How does a binder take hold of a protein surface where a few greasy side chains sit among charges of both signs? That is the problem posed by this site on an alpha-L-fucosidase domain protein from Bacteroides. Its strands and loops display a phenylalanine and a valine alongside two acids and several lysines.

The target sequence: MPALPDAWKDGSISGICAKGNFEVDLSWKNGQLAEATIFSKAGEPCTVRYGDKTLSFKTSKGKVYKLALDADRLVIK

The starting binder, a 115-residue nanobody: QVQLQESGGGLVQPGGSLRLSCAASGSISGILQMGWYRQPPGKQREWVATILDNGRRVYADSVKGRFAISRDNAKNTVYLQMNDLKPEDTAVYYCNAQSTEYDSWGQGTQVTVSS

Backbone model:
Amino acid sequence: MPALPDAWKDGSISGICAKGNFEVDLSWKNGQLAEATIFSKAGEPCTVRYGDKTLSFKTSKGKVYKLALDADRLVIK
Amino acid sequence: QVQLQESGGGLVQPGGSLRLSCAASGSISGILQMGWYRQPPGKQREWVATILDNGRRVYADSVKGRFAISRDNAKNTVYLQMNDLKPEDTAVYYCNAQSTEYDSWGQGTQVTVSS
Repeated sequence: MPALPDAWKDGSISGICAKGNFEVDLSWKNGQLAEATIFSKAGEPCTVRYGDKTLSFKTSKGKVYKLALDADRLVIK
Repeated sequence: QVQLQESGGGLVQPGGSLRLSCAASGSISGILQMGWYRQPPGKQREWVATILDNGRRVYADSVKGRFAISRDNAKNTVYLQMNDLKPEDTAVYYCNAQSTEYDSWGQGTQVTVSS
């Protein structure tokens, strides 16, 4: 399952390969997650952990899922 | 909304090449990815290749090294260059565009790889 950095100021990173055949791009601002973009290569269920927050959701092959924080909760946009 | 029109399919011999085009019209802002799927005769539709909004390209293992996806932003067109074609590549190829609210599909273009 994808793991997101906890304490990064402003920045981005792209092309991270994650267990379950996910490719992940991350950006964050002021030390918090701004957006995670998750591409599902295998269509497997995805679980994302960011600090003490966790979100699980179903995926389809070839589809993109954008995650962000909304009111301190990890949500799919 | 986005409308998609595929072209470039046809009959080709094994080892040959084809280039598929997918022209997008309408509003293309907010598109997260564009990509290609295919449906072989009697089988389920399967993912082939994707180009993300940041330009990264991702391929199914079965086509990696043989197919190349690209995008011409000025023409709002995504291409699939298919090289070293094999009989198992025979399928209807569908263009797909994903946004946060919609999944848009083209009508499909037939590719047949046969002697």

Numbering runs sequentially along each chain rather than following an antibody scheme. Every structure here is computed, and every verdict on binding is a prediction drawn from that model, not a measurement. Each variant is compared with the parent sequence, meaning the best design so far.

The first variant puts glutamate in place of Leu32, histidine in place of Asn54 and leucine in place of Gln98. In the parent, Leu32 rests on the target's Val64 and Lys66, Asn54 hydrogen bonds to its Asp25, and Gln98 lies against its Lys63 and Val64, bonding to the Val64 backbone. The modelled interaction gets far weaker, and no reliable pose emerges. Leucine cannot make glutamine's side-chain hydrogen bond, which may contribute, but the three effects cannot be separated.

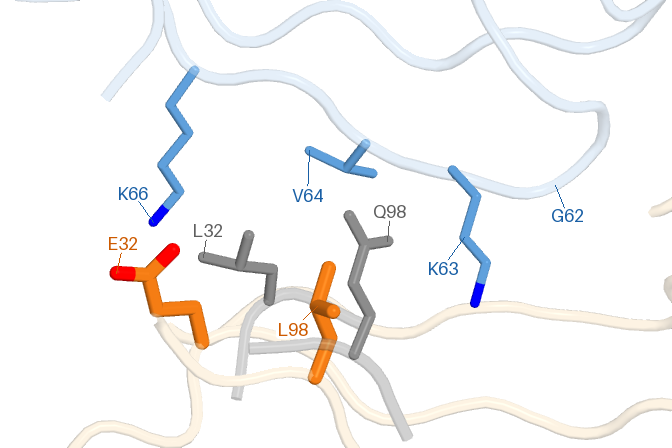
Leucine in place of Gln98 and glutamate in place of Leu32, with old side chains gray, new ones orange, and target residues including Lys63, Val64 and Lys66 blue. Here and below, any dashes link polar atoms that lie close in one sampled model; the text follows the consensus of the predictions, so the two can differ.

Next come glutamine in place of Leu32 and glycine in place of Gln33, in the binder's CDR1 loop. Both old residues touch target Val64, and the leucine also reaches Lys66. This variant outperforms in silico and becomes the parent sequence. Gln32 keeps the Lys66 contact, Gly33 has no steady partner, and binder Leu52 now meets Val64, although binder Asn96 loses a hydrogen bond to target Lys63. Removing a side chain may let the surfaces settle together, but neither change is tested alone.

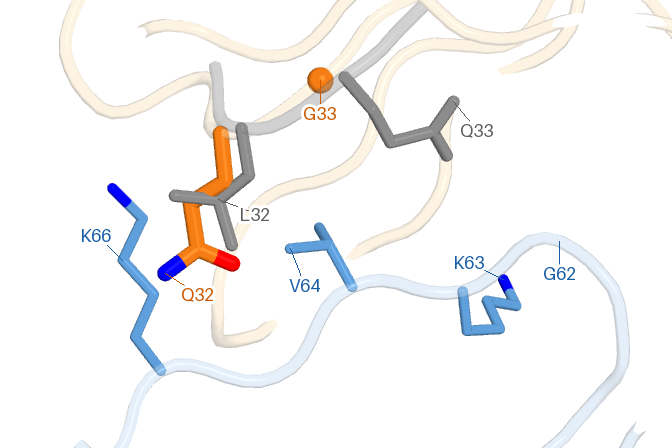
Glutamine in place of Leu32 and glycine in place of Gln33, near target Val64 and Lys66.

In CDR2, tyrosine goes in place of Val58, which touches the target's Glu23, Phe39 and Lys41. Predicted binding is improved, and the tyrosine is carried forward. It lies against Glu23 and Phe39, where a broad ring plausibly covers the exposed phenylalanine better than valine does. Elsewhere, binder Thr50 gains a hydrogen bond to the target's Gly62 backbone and Asn96 recovers its bond, while binder Trp47 leaves Lys41 and binder Arg56 loses a salt bridge to Glu23.

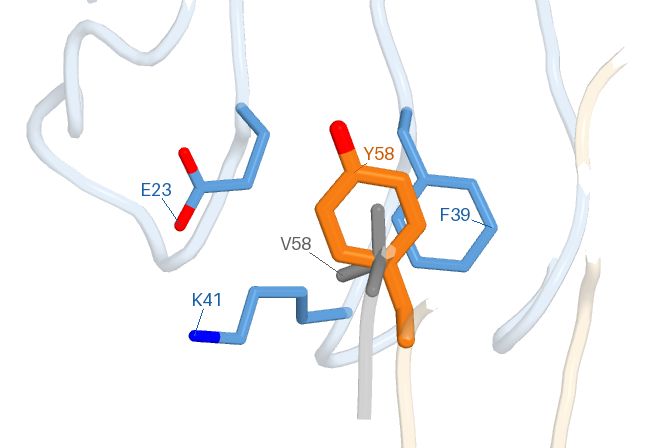
Tyrosine in place of Val58, with target Glu23, Phe39 and Lys41.

The following variant has threonine in place of Ile28, lysine in place of Arg56 and phenylalanine in place of Glu101. Of the old residues, only Arg56 steadily engages the target, through a salt bridge with Asp25. The modelled interaction gets stronger, so all three changes join the parent sequence. Lys56 preserves the bridge, and the other two still lack steady contacts. The binder's Gln32 and Gln98 gain hydrogen bonds to the target backbone at Lys77 and Gly62, respectively, while the Asn96 bond and Gln98's packing on target Val64 disappear. The contacts do not reveal which change is responsible.

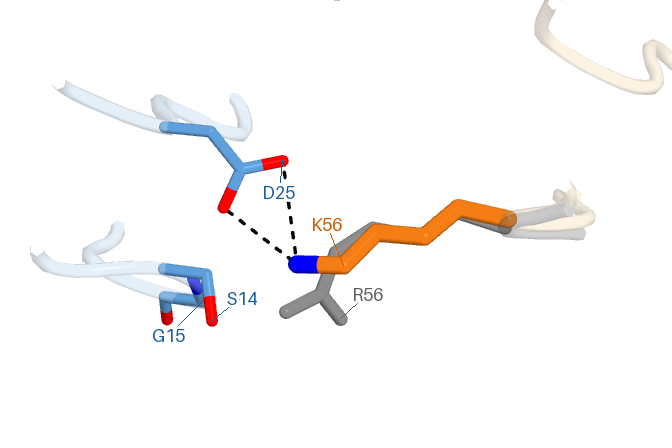
Lysine in place of Arg56, beside target Ser14, Gly15 and Asp25.

Now glycine goes in place of Lys56 and arginine in place of Asp103, in CDR3. The old residues form salt bridges with target Asp25 and Lys63, respectively. Predicted binding is sharply reduced. Gly56 has no lasting contact, Arg103 brings a positive charge close to Lys63, and the binder's Gln32 and Thr100 lose their bonds to the target's Lys77 backbone. Deleting one charge pair while making another repulsive is the likely cause.

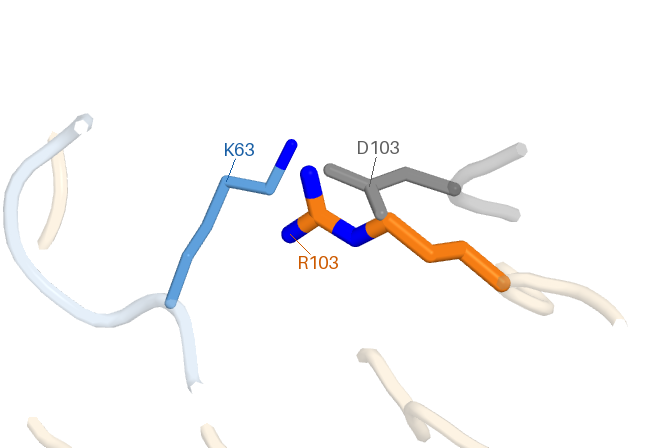
Arginine in place of Asp103, beside target Lys63.

Another variant combines aspartate in place of Gly33, aspartate in place of Thr50 and isoleucine in place of Leu52. Gly33 grazes target Val64, Thr50 touches target Phe39 and bonds to the Gly62 backbone, and Leu52 spans Phe39 and Val64. It underperforms badly in silico, with no trustworthy placement on the target. Burying carboxylates against a hydrophobic patch is probably costly, because they must shed water, though the branching of isoleucine could also matter.

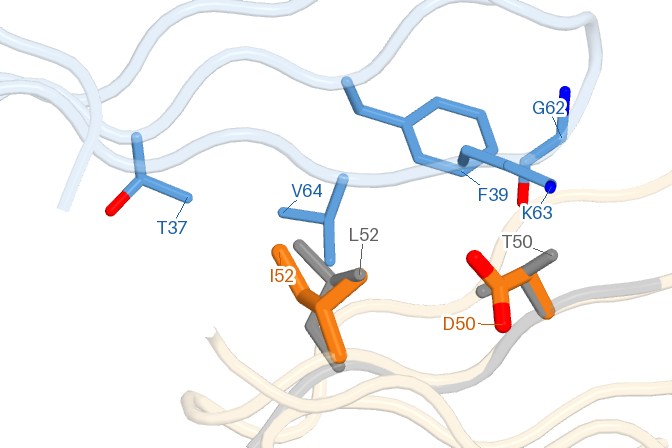
Aspartate in place of Thr50 and isoleucine in place of Leu52, laid onto the parent's pose near target Phe39, Gly62 and Val64.

Alanine in place of Thr100 alters a CDR3 residue that leans on target Lys77 and hydrogen bonds to its backbone. Predicted binding is essentially unchanged, and the parent keeps its threonine. Ala100 still touches Lys77 without the bond, suggesting that this bond to the very end of the target chain adds little.

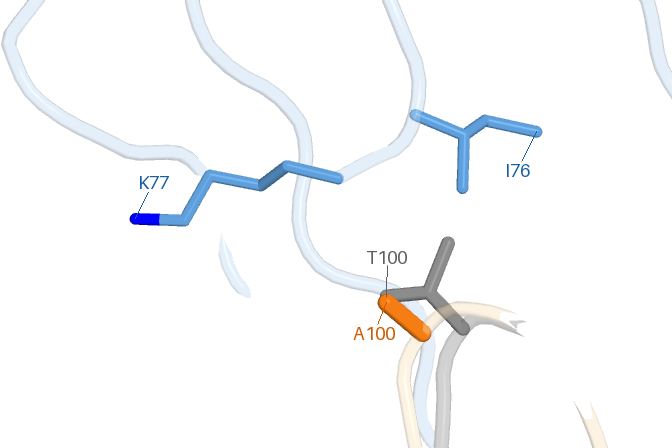
Alanine in place of Thr100, with target Ile76 and Lys77.

Back in CDR2, a variant carries arginine in place of Asn54, histidine in place of Lys56 and leucine in place of Tyr58. Asn54 by now only brushes target Asp25, Lys56 pairs with that acid, and Tyr58 covers target Glu23 and Phe39. The modelled interaction gets much weaker. Arg54 takes over the Asp25 salt bridge and bonds to target Ser12, His56 touches target Gly15, and Leu58 keeps the tyrosine's partners. However, the binder's Gln32, Tyr37 and Thr50 each lose a bond to the target backbone. Reaching the same acid from another position apparently cannot make up for the disturbed fit.

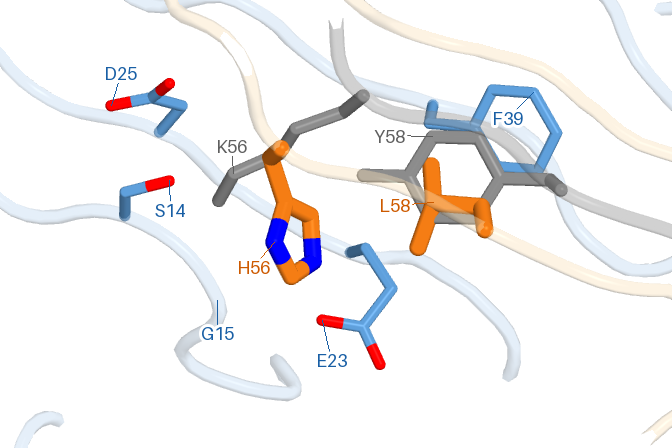
Leucine in place of Tyr58 and histidine in place of Lys56, near target Gly15, Glu23, Asp25 and Phe39.

On its own, tyrosine in place of Asp103 changes the salt-bridge partner of target Lys63. The variant underperforms in silico. The ring still lies against the lysine but offers no negative charge, and the binder's Gln32, Gln98 and Thr100 lose bonds to the target backbone. Contact alone seems a poor substitute for charge pairing here.

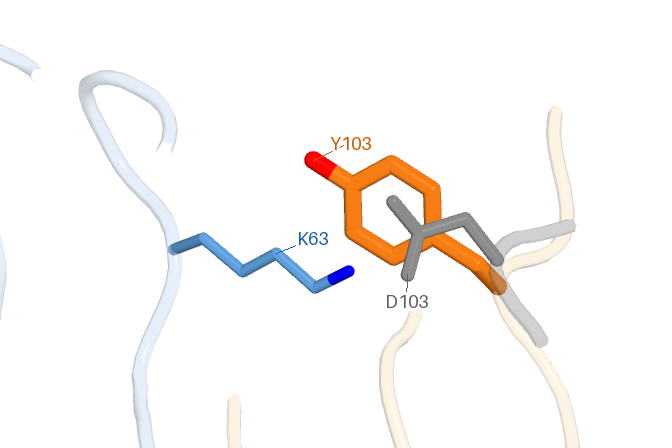
Tyrosine in place of Asp103, next to target Lys63.

Next are aspartate in place of Thr50, phenylalanine in place of Asp53 and arginine in place of Lys56. Thr50 meets target Phe39 and Gly62, while Asp53 and Lys56 form salt bridges with target Lys66 and Asp25. Predicted binding is greatly reduced, and the pose is too uncertain to read. Arginine at 56 paired with Asp25 in earlier parents, so suspicion falls more on the acid beside Phe39 and the removal of Lys66's partner.

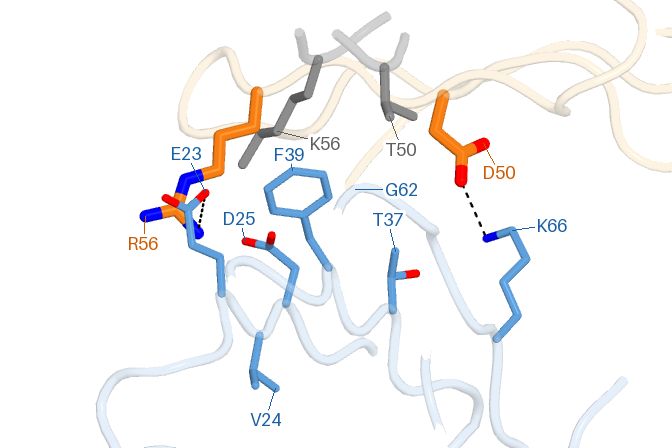
Arginine in place of Lys56 and aspartate in place of Thr50, with target Glu23, Asp25, Phe39 and Gly62.

A further variant puts glutamine in place of Gly33, phenylalanine in place of Tyr58 and leucine in place of Thr100. On the target, the glycine skims Val64, the tyrosine covers Glu23 and Phe39, and the threonine holds Lys77. In silico it underperforms by a wide margin. Gln33 bonds to the Val64 backbone, Phe58 touches Phe39 and Val64, and Leu100 has no steady contact. Binder Gln32 loses target Lys66 and Lys77, and binder Thr50 leaves Phe39. This looks like a shifted binder, perhaps pushed by renewed bulk at 33, though the other changes may share the blame.

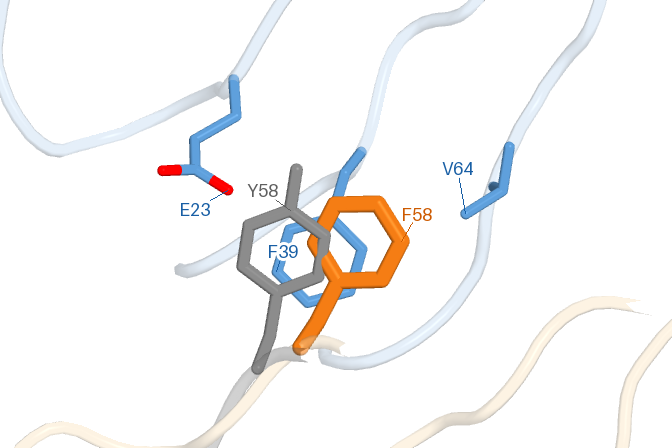
Phenylalanine in place of Tyr58, with target Glu23, Phe39 and Val64.

Aspartate in place of Thr100 sets an acid where the threonine touches target Lys77 and bonds to its backbone. The modelled interaction gets weaker. No salt bridge forms, Asp100 hardly reaches the lysine, and the binder's Gln32 and Gln98 lose their bonds to target Lys77 and Gly62. Since alanine is tolerated here, the cost probably comes from the aspartate itself rather than from the missing threonine bond.

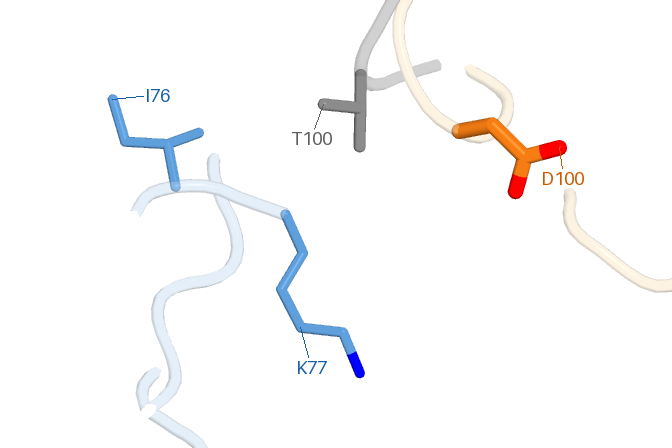
Aspartate in place of Thr100, near target Ile76 and Lys77.

Glutamate in place of Gln32 adds a charge, with little change of shape, to a residue that rests on target Lys66 and bonds to the Lys77 backbone. Predicted binding is reduced. Glu32 stays against Lys66 without forming a salt bridge, and the backbone bond is gone. Glutamine's amide can donate a hydrogen bond and a carboxylate cannot, so the variant may be trading that bond for an unpaired charge.

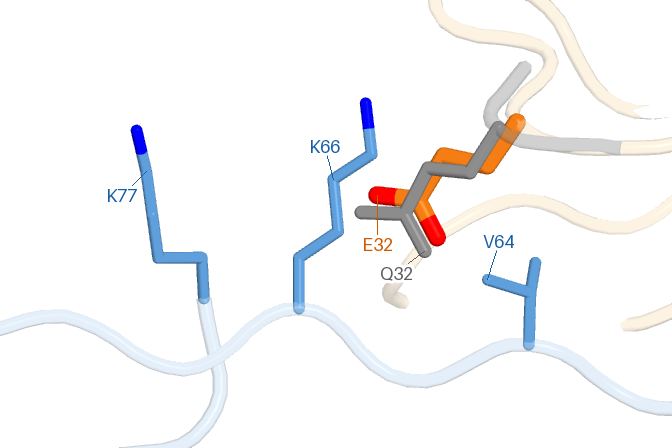
Glutamate in place of Gln32, with target Val64, Lys66 and Lys77.

Leucine in place of Thr50 then arrives with methionine in place of Tyr58 and tyrosine in place of Asp103. Between them, the old residues engage target Glu23, Phe39, Gly62 and Lys63. The modelled interaction gets far weaker, leaving no dependable pose. Tyr103 is already unfavorable alone, and losing the hydroxyl at 50 and the ring at 58 may add to the cost.

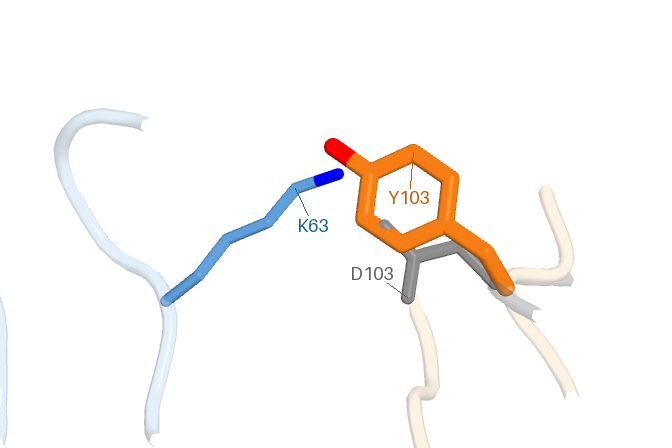
Tyrosine in place of Asp103, laid onto the parent's pose beside target Lys63.

With tyrosine in place of both Asp53 and Lys56, a variant changes the CDR2 residues that form salt bridges with target Lys66 and Asp25. It underperforms heavily in silico. Neither ring finds a steady contact, and binder Gln32 loses its bond to target Lys77. This charged edge of the site appears to favor complementary charges over aromatic bulk.

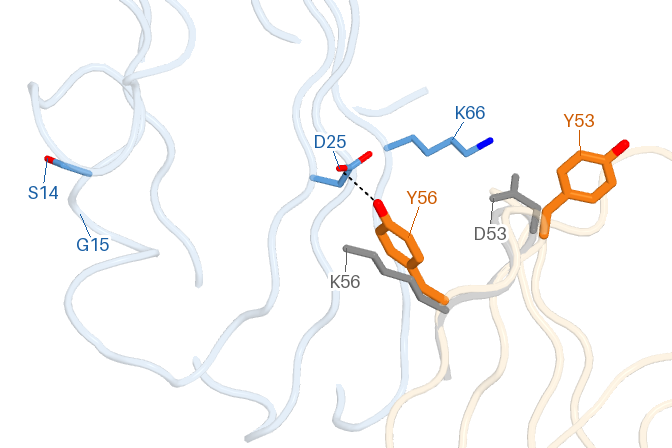
Tyrosines in place of Lys56 and Asp53, near target Asp25 and Lys66.

Serine in place of Asn54 comes with histidine in place of Tyr58 and alanine in place of Thr100. On the target, the asparagine brushes Asp25, the tyrosine lies on Glu23 and Phe39, and the threonine bonds to Lys77. Predicted binding is about the same, so the parent stays. Ser54 has no steady contact, His58 keeps the tyrosine's partners, Ala100 touches Lys77, and binder Lys56 gains a salt bridge with Glu23. Histidine's flat ring may stand in for tyrosine's, although the new bridge could be masking a loss.

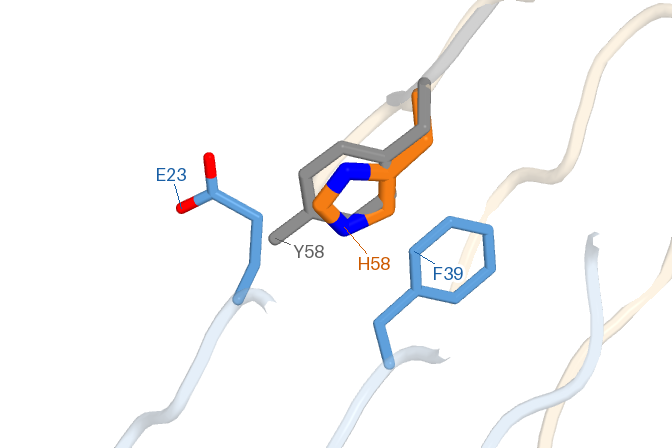
Histidine in place of Tyr58, with target Glu23 and Phe39.

The best design overall is the fourth variant, which differs from the start by Thr28, Gln32, Gly33, Lys56, Tyr58 and Phe101. It far outperforms the starting nanobody in silico, and its interface is predicted with moderate confidence.

Its sequence: QVQLQESGGGLVQPGGSLRLSCAASGSTSGIQGMGWYRQPPGKQREWVATILDNGKRYYADSVKGRFAISRDNAKNTVYLQMNDLKPEDTAVYYCNAQSTFYDSWGQGTQVTVSS

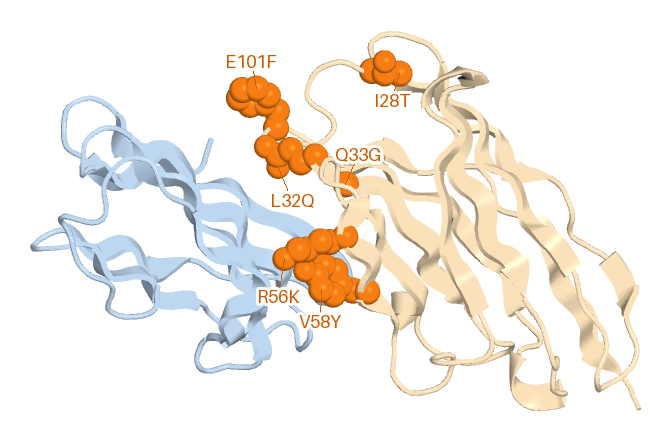
The whole final complex, with the target pale blue, the binder pale orange and side chains that differ from the start as orange spheres.

Against this target, the predictions favor an uncharged cover for its Phe39 and Val64, supplied by the binder's Trp47, Thr50, Leu52 and Tyr58. Tyrosine at 58 is the only change shown to help by itself, and histidine may be an alternative. Around that center, they favor matched charges: binder Asp53 with target Lys66, binder Lys56 with target Asp25, and binder Asp103 with target Lys63, the only pair tested alone.

The binder's Gln32, Tyr37, Thr50 and Gln98 provide neutral, polar groups for hydrogen bonds to the target backbone. Glycine at 33 is favored together with Gln32, and position 100 accepts threonine or alanine. The predictions argue against removing the salt bridges, putting acids beside the hydrophobic patch, or adding an acid at 32 or 100 simply because a target lysine is nearby.